Minibinder design against a Lactobacillaceae putative zinc ribbon domain-containing protein

Target sequence: MNKFCQSCAMPLSTTNQGTDADGTLSTVYCNLCYQKGAFTNPNITFNEMVALGKKGIDESDSNLLSKFFMKLFYPSMLKKADRFSK

Starting binder: NPKTEHRRRIKKLLKRFLKQFKEEAERAGIRNEDVDEAFRYVENQLDSGGADDLLDDFDDVSLDELEEMIRSVDFQELIDFLKIHYNDKYQ

Predicted starting complex, target first:
């Protein structure tokens, strides 16, 4: 299984897997990005995903200092995901 | 302007933390061009004002409080976060 979602770069685990068209659990994408074989956000841009991911980090239970740096590193991490890499 | 001076001092402490974080990442075996580029990007954001909208979270944090947060930090959460994206040596 991929260590992070290849769409949003957030950690991927057995608790947040997406689904393929046949309902099989995805080993590539998380359930916020990918359901029944399709992206839930098919036209999202890189900058829109950055904003969405920063909001997700803000909603986590991490401390203030960790959240700040996670958000600053996030664009670089998102560029490593298949969906936004070149 | 007292808010501008506060943010300048906050940024200085955050840059000290970033240096410590990079050292801890290297001790944890995270060393490659991709992670080096990511650290340079983050430092440039702090220097250029590109992080200023994120600094709002520190407007109510005293310098003493931030010093204590830095002194008491457990880098493991941040290291684990980096390992997810940058510790793959065969890529």

All structures here were predicted, and the binding outcomes were computed from them rather than measured.

Round 1 made the binder changes F17Y, F21E and D57E. F17 had packed on target L65 and F69, and F21 on target F73. D57 had touched target L64 and formed a salt bridge with target K71, close to the like-charged D58. The variant was predicted to lower affinity and was dropped. Y17 and E57 kept the old contacts, but E21 made no stable one. Trading a ring for a charge beside a hydrophobic patch was the likeliest cost.

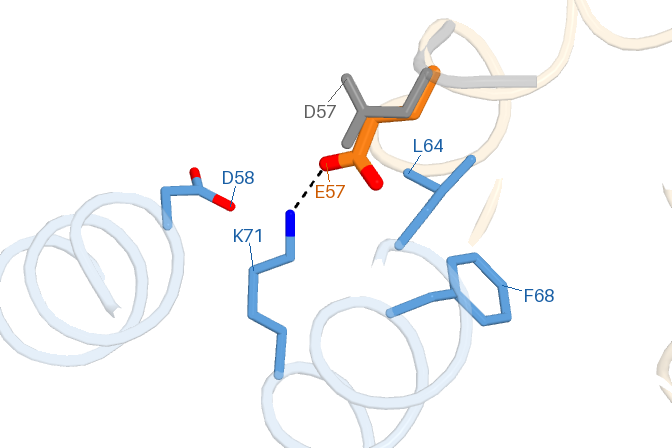
D57E with target D58, L64, F68 and K71, showing the old side chain in gray, the new one in orange and target residues in blue. Each close-up shows one of several predicted models, with close polar atoms joined by dashes; only those that persist from model to model count as bonds in the text.

In round 2 the binder was changed by L14I and Y86M. L14 had rested against target F68 and F69, and Y86 against target M77 and K80. What followed for predicted binding was impairment, so the starting binder remained the working design. I14 retained both partners, while M86 reached only target M77, and binder H85 also stopped packing on target K80. Thinner cover of that lysine may have contributed.

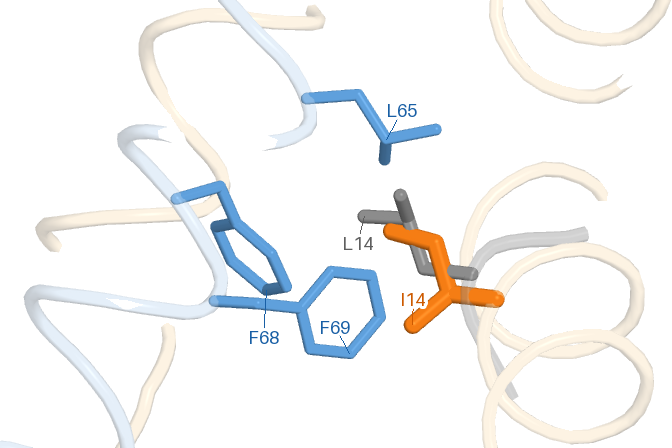
L14I with target L65, F68 and F69.

Round 3 combined L14F, V42I and L46M. Between them, the old residues had covered target F68, F69, L72 and F73. On the predictions, this variant might well bind less tightly than the working design, and it was set aside. F14 added target L65, but I42 lost target F69, and M46 gave up target F68 and L72 and only grazed F69. Reshaping three neighbouring side chains probably spoiled a close fit.

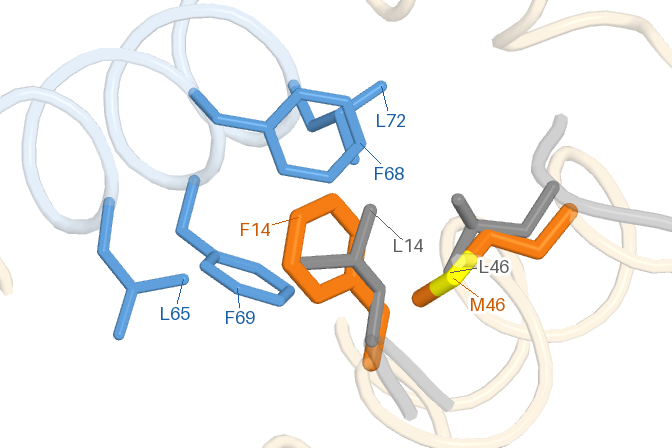
L14F and L46M with target L65, F68, F69 and L72.

Round 4 tried F17W, L54D and D57E. F17 had touched target L65 and F69, L54 target F68, K71 and L72, and D57 target L64 and K71. The binder carrying these changes roughly matched the working design in modelled binding and did not replace it. W17 kept its partners. D54 formed a salt bridge with target K54 but packed only on F68, and E57 lost the bridge to target K71. Gains and losses may have cancelled.

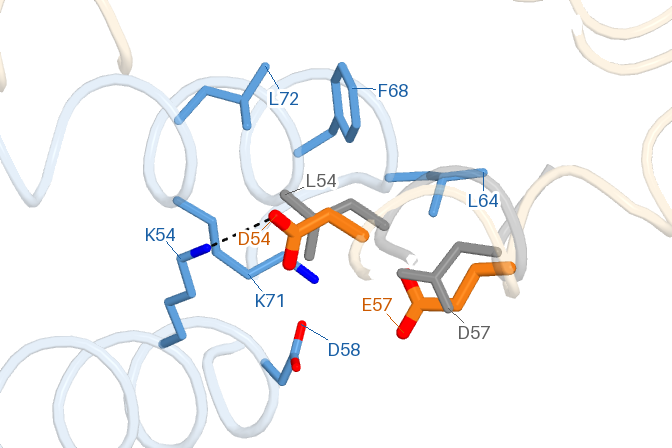
L54D and D57E with target K54, D58, L64, F68, K71 and L72.

Round 5 introduced L14K, D57I and L78F. L14 had lain on target F68 and F69, D57 had paired with target K71, and L78 had packed on target S66 and M70. The variant was classed as strongly affinity-lowering in the prediction and was discarded. Its placement was too uncertain for contacts to be read. A charge against two rings, a missing salt bridge and extra bulk were all plausible causes.

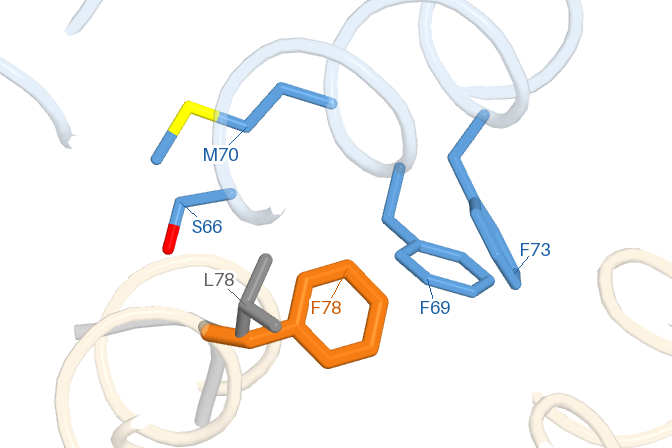
L78F with target S66, F69, M70 and F73.

Round 6 changed the binder by F39Y and F58L. F39 had packed on target F73, and F58 on target L64 and F68. The computed result was a large impairment, and neither change was kept. L58 held its partners, but Y39 lost target F73, as did binder L18 and F21, while binder Y41 moved onto target L72 and F73. The added hydroxyl may have fitted poorly in this nonpolar cluster and shifted the packing.

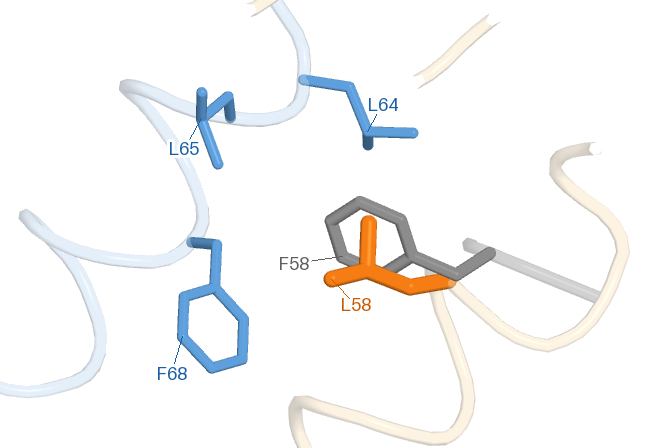
F58L with target L64, L65 and F68.

Round 7 paired V73F with H85Y. Binder V73, in a loop, had made no lasting target contact. H85 had packed on target F4, A9, M77 and K80, with hydrogen bonds to the A9 backbone and, through its own backbone, to K80. The variant was expected to bind more tightly and became the working design. Binder F73 now reached target L65, as did binder F58, L66 and M69. Y85 kept the packing and the bond to target A9, though not the bond to K80. Fuller burial of target L65 was a likely gain, but neither change was tested separately.

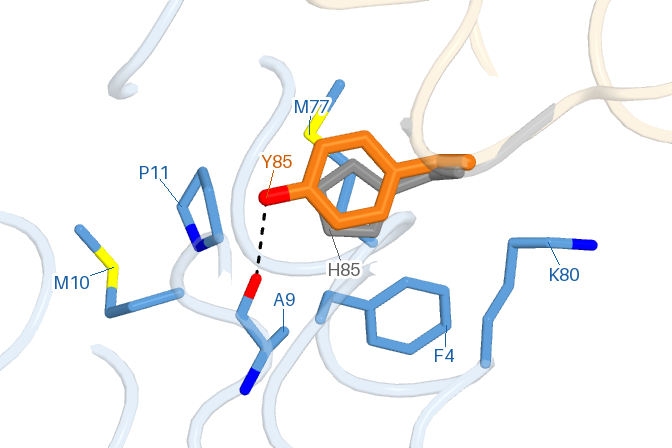
H85Y with target F4, A9, M10, P11, M77 and K80.

Round 8 brought F17W, L46F and L78V. F17 had contacted target L65 and F69, L46 target F68 and L72, and L78 target S66 and M70. This binder underperformed the working design in predicted binding and was dropped. Both larger rings kept the old partners, but V78 switched to target F69, which binder L14 and V42 no longer touched. Since F17W had been tolerated in round 4, suspicion fell more on crowding at 46 or the shorter side chain at 78.

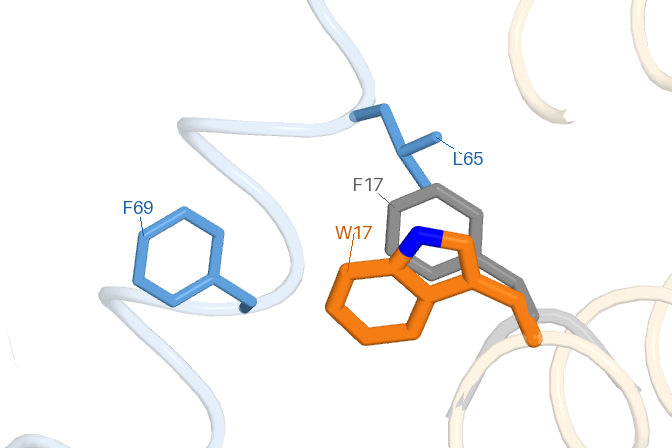
F17W with target L65 and F69.

Round 9 made L14E, F58H and E77Q. L14 and F58 had together covered target L64, L65, F68 and F69, while E77 had hydrogen-bonded to target S62 and S66 and packed on M70. The variant was predicted to lower affinity sharply and was not kept. No reliable binding arrangement emerged. Two polar groups facing the target's hydrophobic surface were a plausible cause, and the effect of E77Q could not be separated out.

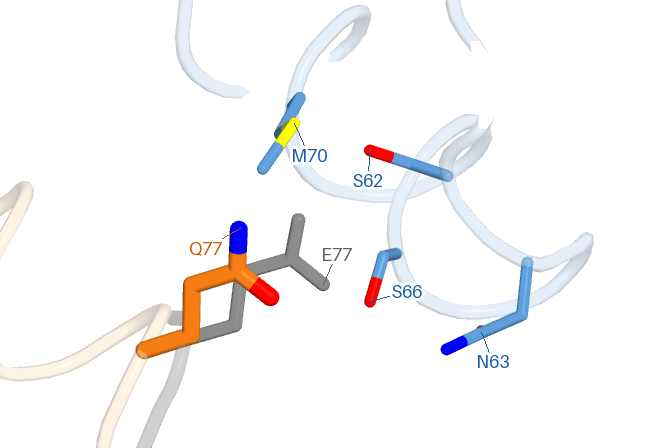
E77Q, overlaid on the working design's pose, with target S62, N63, S66 and M70.

In round 10 the binder was changed by L54E, Y86F and K89P. L54 had packed on target F68, K71 and L72, Y86 on target M77 and K80, and K89 had had no regular partner. What followed in the prediction was enhanced binding, and the variant became the working design. E54 kept the leucine's contacts and added a salt bridge to target K54. Glutamate, longer than the aspartate of round 4, apparently could pack and pair its charge at once. F86 kept its partners and P89 made no stable contact, though either could have contributed.

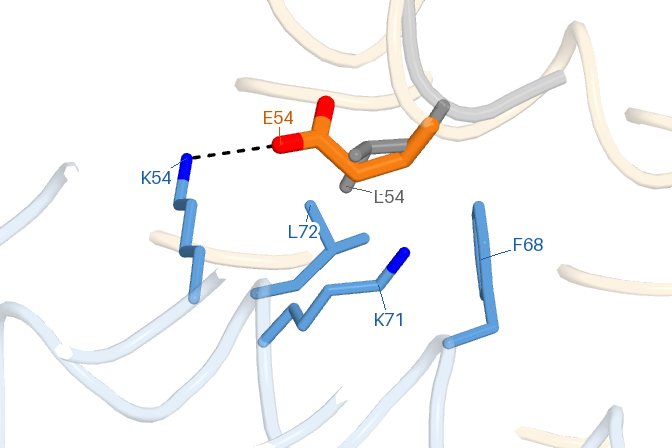
L54E with target K54, F68, K71 and L72.

Round 11 tried L14M, I70L and Y85W. L14 had touched target F68 and F69, I70 had just brushed target L65, and Y85 had packed on target F4, A9 and M77 and bonded to the A9 backbone. The variant was expected to bind less tightly and was set aside. M14 and L70 both packed on target L65, and W85 kept the tyrosine's contacts. Binder F17 lost target L65 and V42 lost target F69, but the contacts offered no clear explanation.

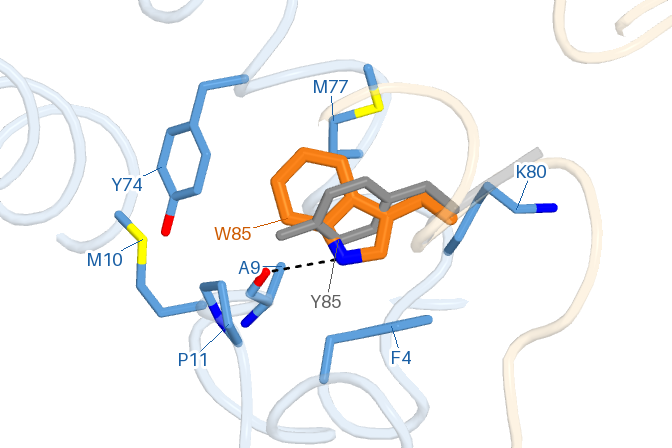
Y85W with target F4, A9, M10, P11, Y74, M77 and K80.

Round 12 combined V42A, L82I and Y90N. V42 had packed on target F69, L72 and F73, L82 on target F73, and Y90 on nothing consistently. This binder about equalled the working design in computed binding and was not adopted. A42 lost target F69, I82 only skimmed target M77, and N90 stayed free. Binder Q45 picked up target L72 and binder L78 target F69, which may have compensated.

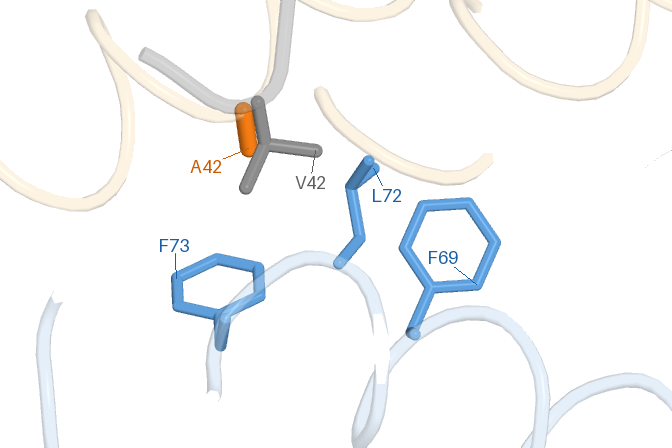
V42A with target F69, L72 and F73.

Round 13 repeated V42A, this time with I79V. V42 had met target F69, L72 and F73, whereas I79 had had no stable target contact. The variant was predicted to preserve affinity, and the working design stayed. A42 again held only target L72 and F73, binder Q45 again reached L72, and V79 remained off the interface. The two rounds suggested that a smaller side chain was tolerable at 42.

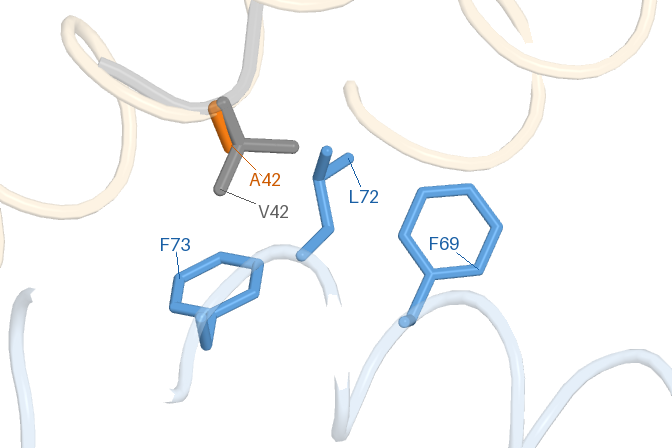
V42A with target F69, L72 and F73.

Round 14 changed the binder by F17E, F39E and L82A. F17 had covered target L65 and F69, and both F39 and L82 had met target F73. Modelled binding was severely impaired, and the changes were discarded. E17 touched only target F69, while E39 and A82 made no lasting contact. As in round 6, binder L18 and F21 left target F73 and binder Y41 moved in, suggesting that F39 helped organize this cluster.

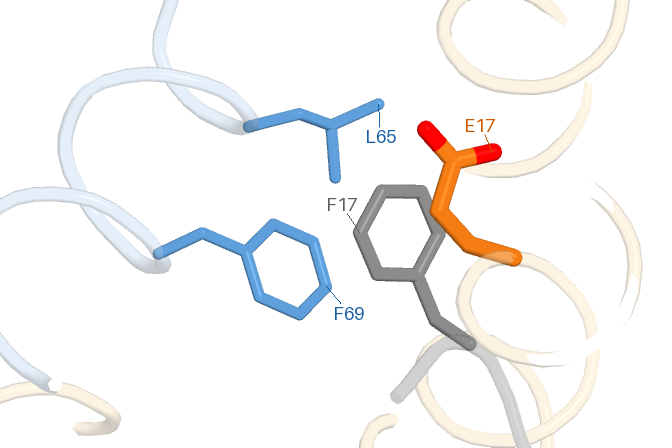
F17E with target L65 and F69.

Round 15 made F73Y, E77R and I84S. Binder F73 had packed on target L65, E77 had bonded to target S62 and S66, and I84 had lain against target K3, F4 and P11. By prediction, the variant might well bind less tightly, and it was dropped. Y73 gained a hydrogen bond to target S66, but R77 lost both serine bonds and S84 reached only target F4. Arginine cannot accept hydrogen bonds through its side chain as glutamate does, and serine was probably too small to cover its patch.

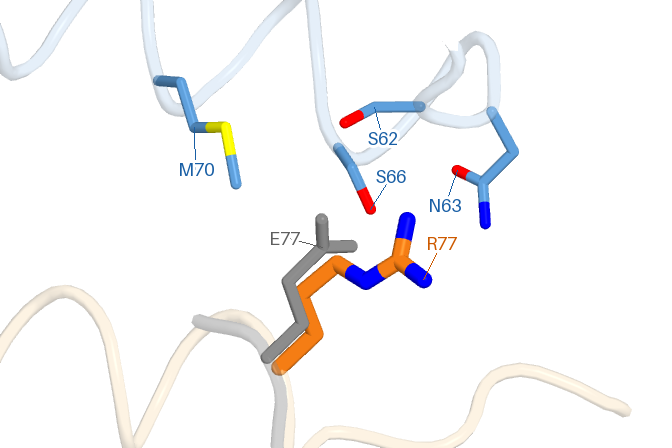
E77R with target S62, N63, S66 and M70.

Round 16 introduced F39M, Y85F and Q91R. F39 had packed on target F73, Y85 had bonded to the backbone of target A9, and Q91 had had no steady partner. This binder fell far short of the working design in predicted binding and was not kept. M39 still touched target F73, F85 kept its packing but lacked the hydroxyl for the bond, and R91 stayed free. That bond and the ring at 39 may both have mattered, though the contacts hardly explained so large a drop.

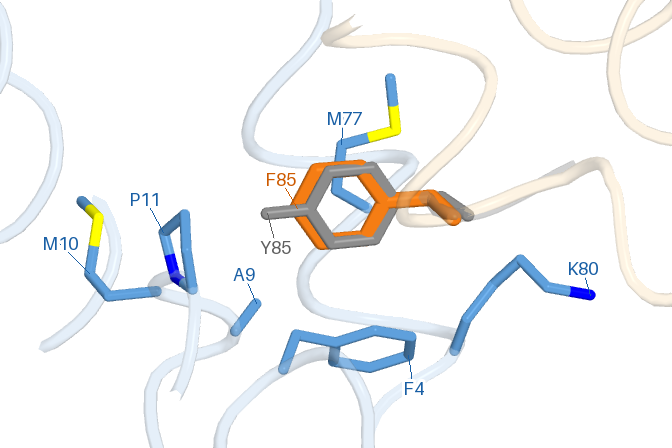
Y85F with target F4, A9, M10, P11, M77 and K80.

Round 17 tried F39M, F58Y and E77G. F39 had contacted target F73, F58 target L64 and F68, and E77 target S62, S66 and M70. The variant was predicted to be strongly affinity-lowering and was set aside. M39 kept its partner and Y58 added a hydrogen bond to the target L64 backbone. However, G77 lost all its contacts, and binder L78 left target S66 and M70. Glycine may have loosened this helix, although F39M, shared with round 16, was also suspect.

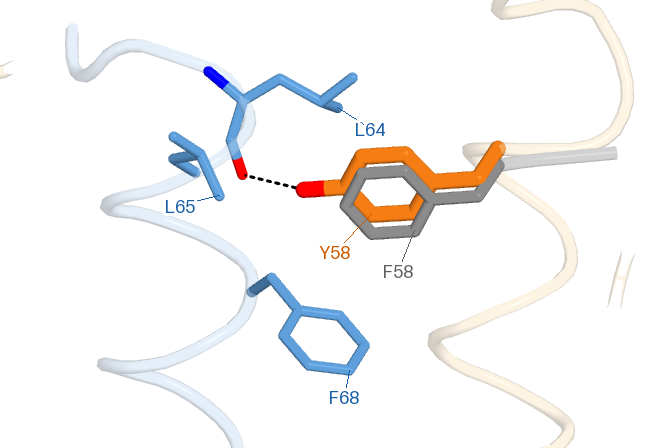
F58Y with target L64, L65 and F68.

In round 18 the binder was changed by F17M, F58A and Y85L. F17 had packed on target L65 and F69, F58 on target L64 and F68, and Y85 on target F4, A9 and M77. A large impairment of computed binding followed, and the working design stood. M17 kept its partners, but A58 lost both, L85 lost its packing and bond to target A9, and binder D57 lost its bridge to target K71. The smaller side chains at 58 and 85 probably left gaps.

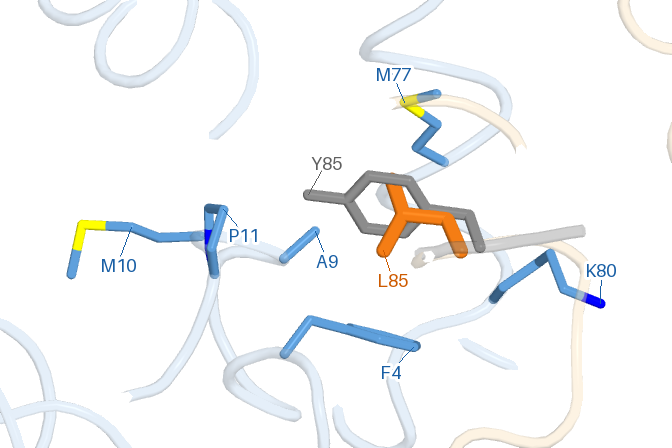
Y85L with target F4, A9, M10, P11, M77 and K80.

The best design overall came from round 10 and carried V73F, H85Y, L54E, Y86F and K89P. It was predicted to bind better than the starting binder, with a confidently modelled interface.

Final binder: NPKTEHRRRIKKLLKRFLKQFKEEAERAGIRNEDVDEAFRYVENQLDSGGADDELDDFDDVSLDELEEMIRSFDFQELIDFLKIYFNDPYQ

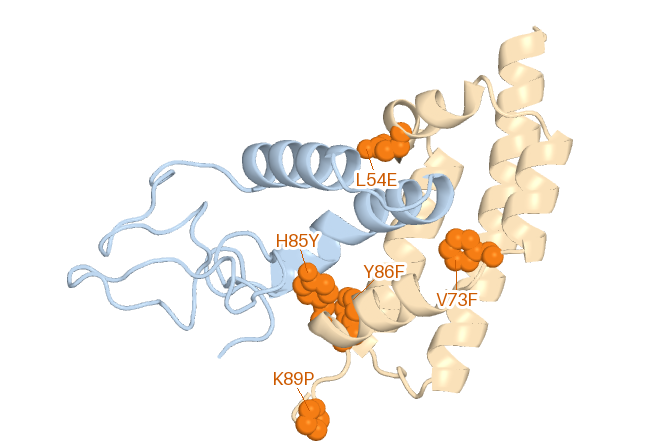
The final complex, with the target in pale blue, the binder in pale orange and side chains that differ from the start as orange spheres.

The predictions favored close hydrophobic cover of target L64, L65, F68, F69, L72 and F73, supplied by binder L14, F17, L18, F21, F39, L46, F58 and F73. Every variant that replaced binder L14, F39 or F58 was predicted to bind worse, the latter two always by a wide margin, though other changes came along each time. Binder position 42 accepted alanine as well as valine. Along the binder's last helix, the preferred designs had L78 on target M70, I84 on target F4 and P11, and F86 on target M77 and K80.

Polar groups were favored where they had a partner: binder E54 with target K54, D57 with target K71, E77 with target S62 and S66, and an aromatic residue at 85 able to bond to the target A9 backbone, preferably tyrosine. The predictions argued against placing charges in the hydrophobic core, shrinking the rings at binder positions 39, 58 and 85, or giving up those polar pairings for extra contacts elsewhere.